Engineer: The target is an AP2 domain-containing protein from Bacillota: MGKPIDLTGNRFGRLTVIQATSKRSSQGDVYWECVCDCGKSVVVNGKSLRSSGQRSCGCLQREWADSQHNRRTHDGSKERLFRVWRGMIDRCYYPSHNRYQDYGGRGIYICPEWRHDYAAFRKWAMSNGYDENAPRGTCTIDRINVDGPYSPENCRWVTMKIQAINKRKKVC

The starting design is an 84-residue minibinder: SPEAREIRRLIRIFKKAAKKYFKKYANKDGKLKNKLMTEFLLALAEKQGLQYDPEQLGEAVEDGTDTGHYTIDEAEELITFLLN

Computed backbone of the complex, before any changes:
């Protein structure tokens, strides 16, 4: 077997390669210790890192499974958080959408990590205040800078209220 | 309290207006599209001089159903939540 390609320090999705191990496959491939962004360590065949695009310790797959489990029926179009994600895409990227002029038409975009990866959006949402059990209409995504994109740095979850201030009586 | 009484008054106003709006604009199944629900709430909140974030009101309407439409009961539930 030839010398293995040194993957130390390389990044593959959520995995950062720490060091080669003594473990070898039956084909002689080197196994690498990696640390995942979620904090777990995993030992991964280097061939799998380079070729299959293994991207996490398993947390991406768990998050994907969790997003499927949030569906109330077998029809994925009914998943609450998935509809938020799809709604952002529709209003940012499809000119036929009735709200496009307020979003994509203004240059509002979705960061690349979320744009193509619902699991990444879901992980952020569940870690940043999304309450999937909130009454419908009561936990909504908000862009902190209204001219900025949908991104982890510019989004939060809010409880929307109409403020019931009696205009006939001015409150000092 | 005076604030609680005003909130209840506004909820009654919104629910009464919603019933009228649904009679005029709901489809044959008695359901109102999200776009029309949003327009209704924006117009009435503005008429009543209330404070609201228009973008967030649209997001709340989109999140308020799974179907893209509202029944009158779903509309009244959303109204009650938004004003309480």
């Amino acid at each position: 077997m030839g010398k293995p390609i040194d993957l130390t320090g390389n990044r593959f999705g959520r995995l950062t390669v720490i060091q080669a191990t003594s473990k070898r496959s039956s084909q002689g491939d080197v196994y690498w210790e990696c640390v995942c962004d979620c904090g777990k360590s995993v030992v991964v065949n280097g061939k799998s890192l380079r070729s299959s695009g293994q991207r996490s310790c398993g947390c991406l797959q768990r998050e994907w499974a969790d997003s499927q489990h949030n569906r109330r029926t077998h029809d994925g179009s009914k998943e609450r958080l998935f509809r938020v994600w799809r709604g952002m895409i529709d209003r940012c990227y499809y000119p036929s959408h009735n709200r496009y002029q307020d979003y994509g038409g203004r240059g509002i975009y979705i960061c690349p990590e979320w744009r193509h990866d619902y699991a990444a959006f879901r992980k952020w949402a569940m870690s940043n205040g999304y309450d999937e059990n909130a009454p419908r209409g009561t936990c909504t995504i908000d862009r902190i800078n209204v001219d900025g994109p949908y991104s982890p740095e510019n989004c939060r979850w809010v409880t929307m209220k109409i403020q019931a201030i009696n205009k006939r009586k001015k409150v000092c | 309290s005076p604030e609680a009484r005003e909130i209840r008054r506004l909820i009654r106003i919104f629910k009464k207006a919603a019933k009228k709006y649904f009679k005029k604009y709901a489809n044959k199944d008695g359901k109102l599209k999200n776009k029309l629900m949003t327009e209704f709430l924006l117009a009435l909140a503005e008429k009543q001089g209330l404070q609201y974030d228009p973008e967030q009101l649209g997001e709340a309407v989109e999140d308020g159903t799974d179907t893209g439409h509202y029944t009158i009961d779903e509309a009244e539930e959303l109204i009650t939540f938004l004003l309480n």

How does it sit?

Analyst: Every structure and outcome here is a model's prediction, with no binding measurement behind it. The binder's third helix lies against target residues G137 to R143, and its acidic side chains pair with target arginines. The preceding loop and the end of the fourth helix gather around target M160, K161 and I162.

Engineer: What does the swap F81N do?

Analyst: F81, in the fourth helix, rests against target T138, T159 and K161. With asparagine, the modelled interface improves greatly. N81 keeps the backbone hydrogen bond to K161 and adds a bond to the backbone of target R136, so a small polar group probably suits this spot better than a ring. This becomes the working design.

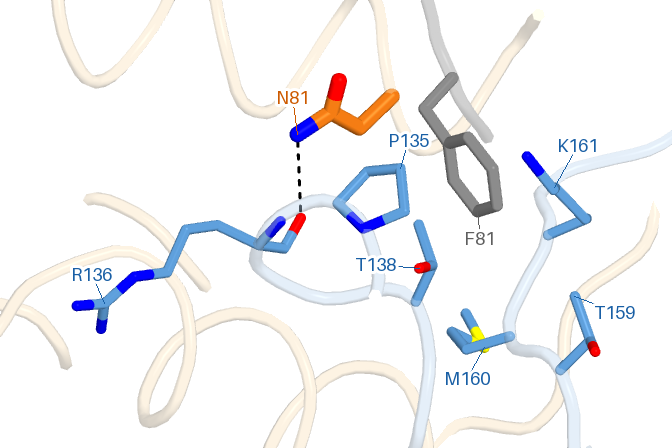
F81N near target R136, T138 and K161, with the old side chain gray, the new one orange and target residues blue. These views use one predicted model apiece and draw its polar contacts as dashes; the text counts only contacts that most of the models share.

Engineer: And A60G, in the third helix?

Analyst: A60 sits against target G137. Glycine is strongly disfavored by the calculation. No reliable placement of the binder emerges, so contacts cannot be read, but losing the methyl may both loosen the fit and destabilize the helix.

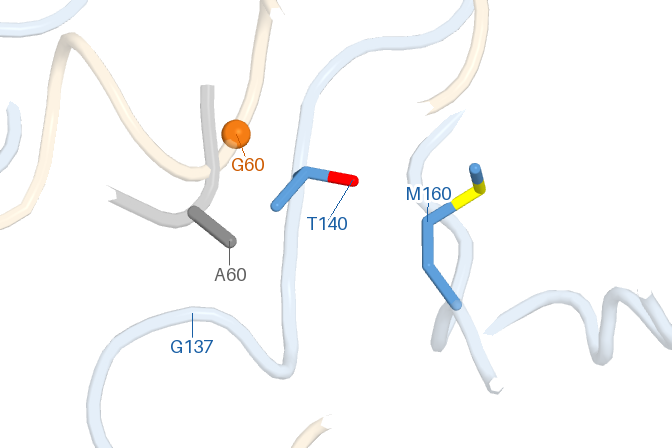
A60G with target G137, T140 and M160.

Engineer: What about E46K/Y52A?

Analyst: E46, in the second helix, has no stable target contact, while loop residue Y52 leans on target I162. Computed binding goes up. K46 still lacks a steady partner, A52 only grazes target M160 and I162, and binder F14 now reaches I162. Removing the ring may make room, though neither swap can be credited alone. Both join the working design.

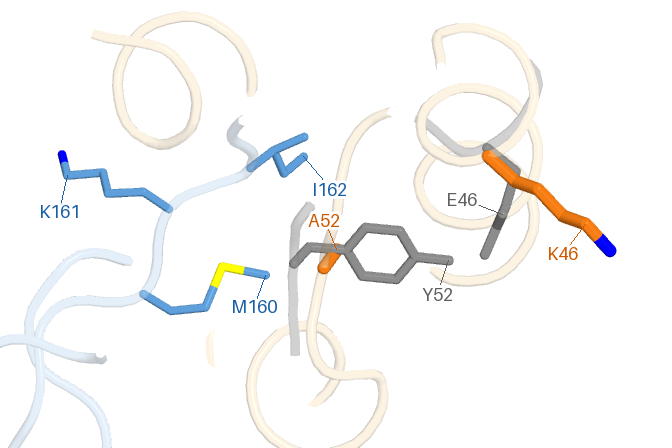
E46K/Y52A with target M160, K161 and I162.

Engineer: How does N81Y compare?

Analyst: N81 bonds to the backbone of target R136 and touches T138. Tyrosine is predicted to weaken binding sharply. It lies against target P135 and T138, but the R136 bond disappears, as does the one from binder D63. As with phenylalanine, ring contact seems a poor substitute for that hydrogen bond.

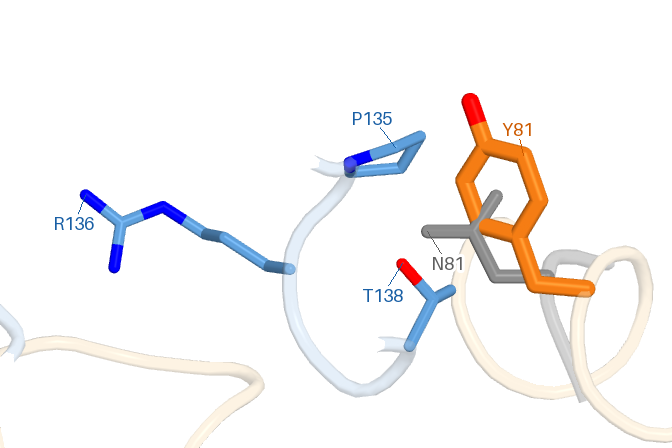
N81Y with target P135, R136 and T138.

Engineer: What happens with G58D?

Analyst: G58, in the third helix, scarcely reaches target R99. Aspartate is computed to be favorable. It forms a salt bridge with R99, hydrogen-bonds to target Y103 and contacts R91, plausibly supplying a negative charge this basic patch can use. The working design takes on D58.

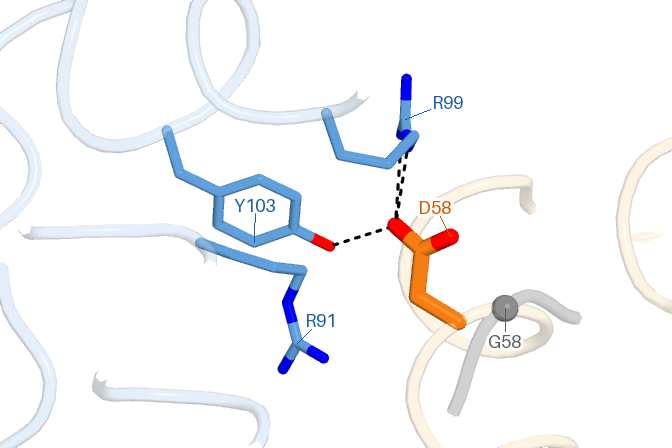
G58D with target R91, R99 and Y103.

Engineer: And T65I, in the loop after that helix?

Analyst: T65 only brushes target R83 and R136. The modelled interface deteriorates severely. The loop gains backbone hydrogen bonds to R83, while binder D58 loses contact with target R91, and binder E62 with target G87. A rearranged loop may be disturbing the helix.

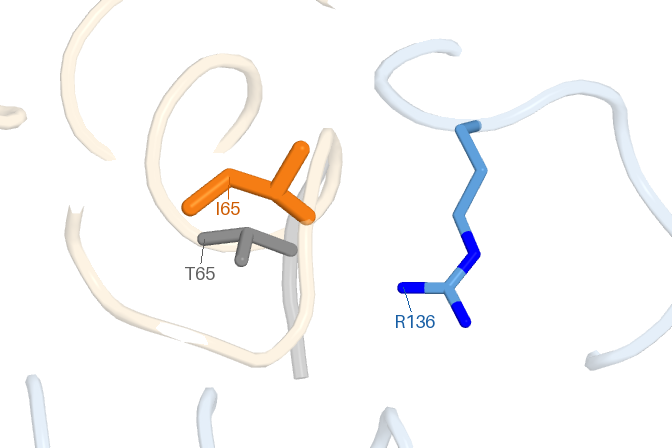
T65I with target R136.

Engineer: How does L82H fare?

Analyst: L82, in the fourth helix, nestles among target G137, M160 and I162. Computed binding goes down steeply. Histidine hydrogen-bonds to their backbones, but binder L57 leaves M160 and binder N81 loses its bond to target K161. The new polar bonds apparently cannot replace leucine's hydrophobic fit.

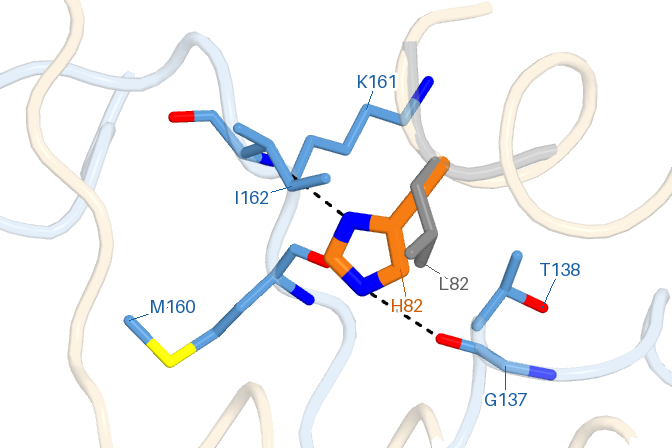
L82H with target G137, M160 and I162.

Engineer: What about E59N/T65I?

Analyst: E59, in the third helix, forms a salt bridge with target R91 and a hydrogen bond with Y150; T65 skims target R83 and R136. This variant is computed to be highly unfavorable. N59 hydrogen-bonds to R91 and the backbone of target I141, without the charge pairing. T65I is already very costly alone, so the share due to E59N is unclear.

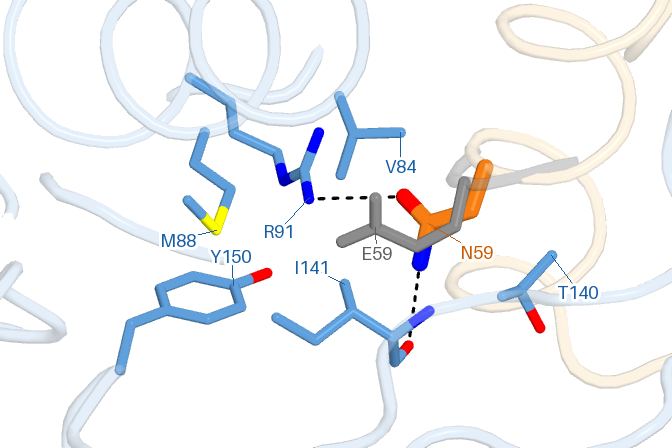
E59N with target R91, T140, I141 and Y150.

Engineer: And A45L?

Analyst: A45, in the second helix, lies just within reach of target I162. Predicted binding is about the same. Leucine makes fuller contact with I162, but binder L50 and Q51 lose contacts with target Q163, perhaps cancelling the gain. The working design keeps alanine.

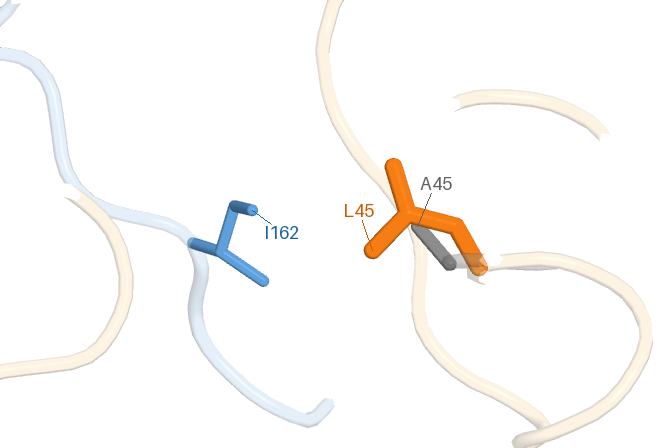
A45L with target I162.

Engineer: What does P54D/N81I do?

Analyst: P54, in the third helix, lightly touches target R99, and N81 bonds to the backbone of target R136. The pair is disfavored by the calculation. D54 gains a salt bridge with R99, whereas isoleucine cannot make the R136 bond. That loss would fit the other variants at 81, though the two swaps are not separated.

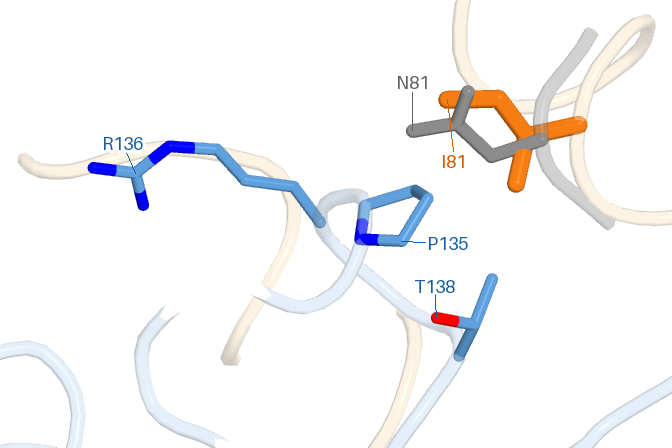
N81I with target P135, R136 and T138.

Engineer: How about Q56N/A60Q, both in the third helix?

Analyst: Q56 hydrogen-bonds to target T140, I141 and D142, and A60 meets target G137. Together the swaps are predicted to weaken binding greatly. Of those bonds, N56 keeps only the one to T140. Q60 bonds to the backbones of target G137 and M160, while binder L57 and L82 lose their packing against M160. Crowding at 60 is a possible cause, but it is not isolated.

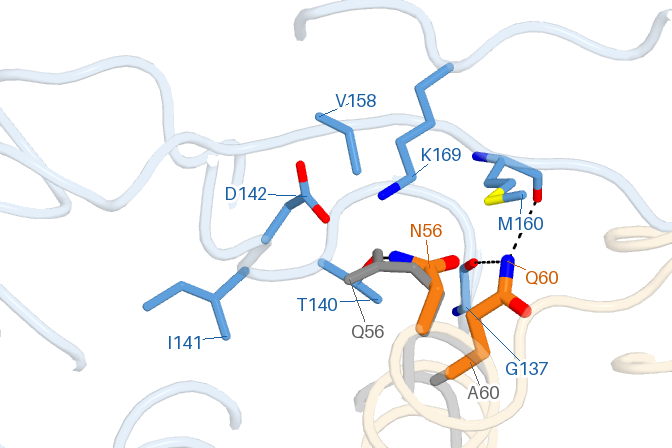
Q56N/A60Q with target G137, T140, D142 and M160.

Engineer: And L57F/N84R?

Analyst: L57, in the third helix, rests on target M160, and the terminal N84 grazes target K161. Computed binding hardly moves. F57 reaches both M160 and target I162, R84 stays marginal, and binder Q56 loses its bond to target D142. A larger hydrophobic residue seems tolerated at 57, but neither swap is kept.

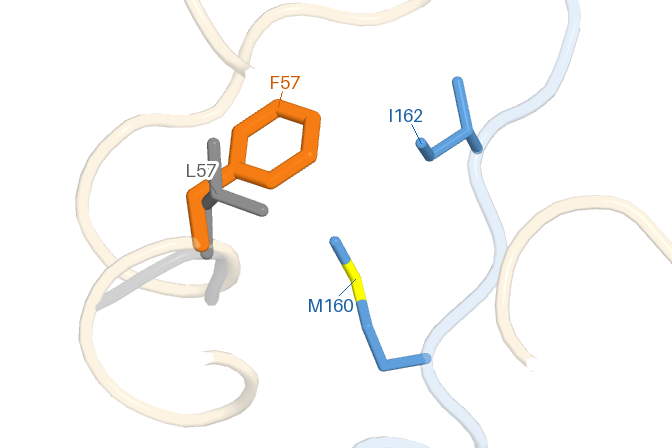
L57F with target M160 and I162.

Engineer: What comes of T65E?

Analyst: T65 has just its faint contacts with target R83 and R136. Glutamate is heavily disfavored by the calculation. It pairs with neither arginine, and the salt bridges from binder E62 to R83 and binder D66 to R136 vanish. Taken with T65I, this suggests that threonine helps shape the loop and position its neighbors.

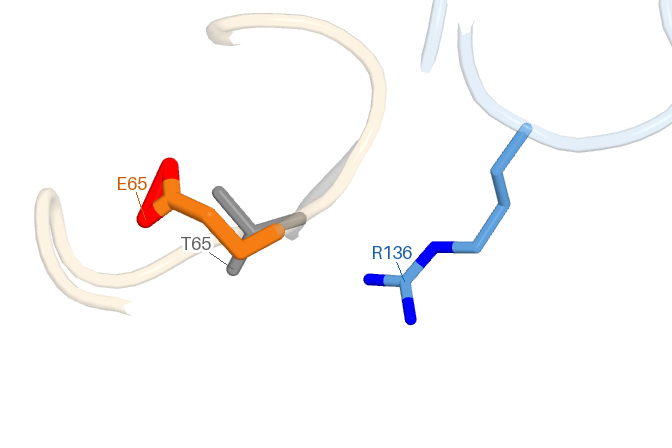
T65E with target R136.

Engineer: What about D58E/D66E?

Analyst: D58 engages target R91, R99 and Y103, and loop residue D66 pairs with target R136. Here the modelled interface deteriorates. Both salt bridges survive and E66 adds a backbone bond to target R83, but E58 loses R91 and Y103. The longer side chain may fit that patch less well, although either swap could contribute.

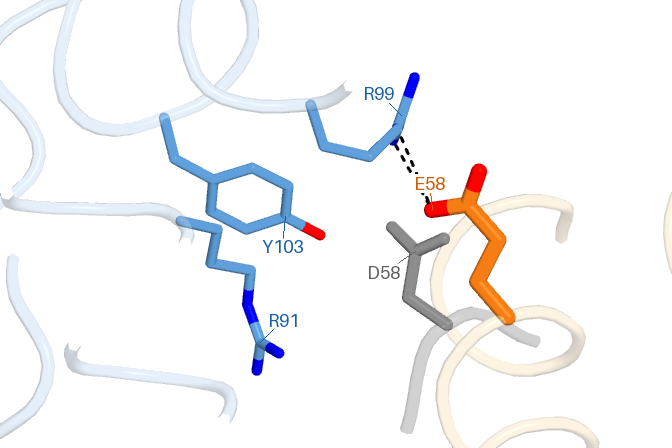
D58E with target R91, R99 and Y103.

Engineer: How does Q56L fare?

Analyst: Q56 bonds to target T140, I141 and D142 and touches M160. The calculation shows little preference between the two. Leucine gives up those bonds and settles against target D142, V158, M160 and K169, so packing may compensate. Q56 stays.

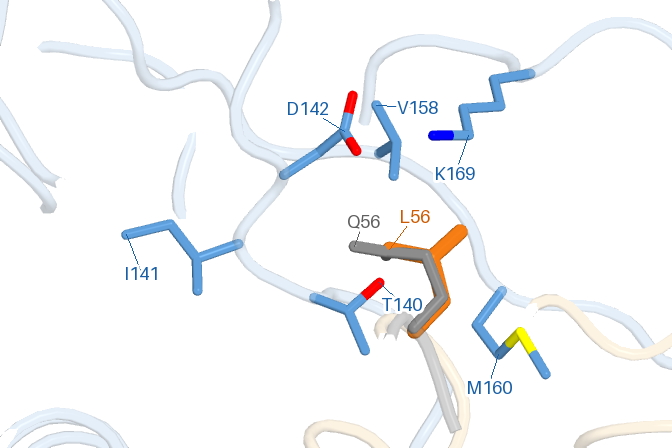
Q56L with target D142, V158, M160 and K169.

Engineer: And L83V?

Analyst: Binder L83, in the fourth helix, lies against target I162. The swap leaves predicted binding essentially level. The shorter valine hardly reaches I162, suggesting that this contact contributes little. Leucine is retained.

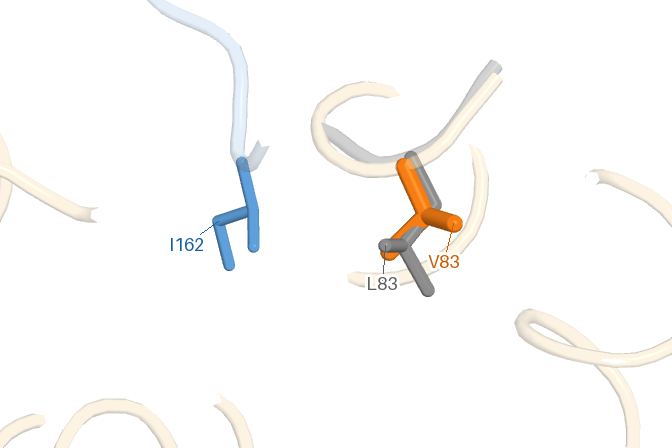
L83V with target I162.

Engineer: Which design ranks highest overall?

Analyst: The working design with E46K/Y52A/G58D/F81N, which has a confidently modelled interface and is strongly favored over the start. Its sequence is: SPEAREIRRLIRIFKKAAKKYFKKYANKDGKLKNKLMTEFLLALAKKQGLQADPEQLDEAVEDGTDTGHYTIDEAEELITNLLN

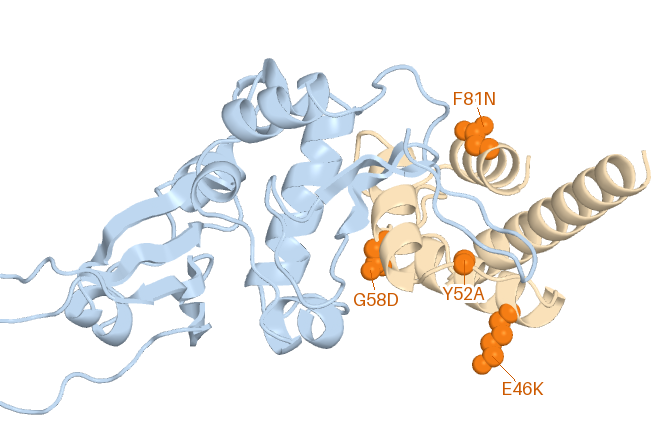
The whole final complex, with the target pale blue, the binder pale orange and side chains that differ from the start as orange spheres.

Engineer: What does this target want from a binder?

Analyst: The predictions favor an acidic face toward the target's arginines: binder E55 with R106 and R143, D58 with R99, E59 with R91, E62 with R83, D63 with R80, and D66 with R136. Alongside it, they favor hydrophobic cover for target M160 and I162, especially from binder L82, with L57 also on M160. The clearest single gains come from short polar side chains with specific partners, asparagine at 81 and aspartate at 58. Alanine at 60 and threonine at 65 are worth keeping, and K46 with A52 is favored as a pair.

Binder positions 45, 56, 57, 83 and 84 show some latitude. The calculation argues against aromatic rings at 81, histidine at 82, glycine at 60, and isoleucine or glutamate at 65. Less certainly, because they come in paired swaps, it also argues against isoleucine at 81, a bulkier residue at 60 and longer acids at 58 and 66. An added charge or hydrogen bond appears to help only when the surrounding fit is largely preserved.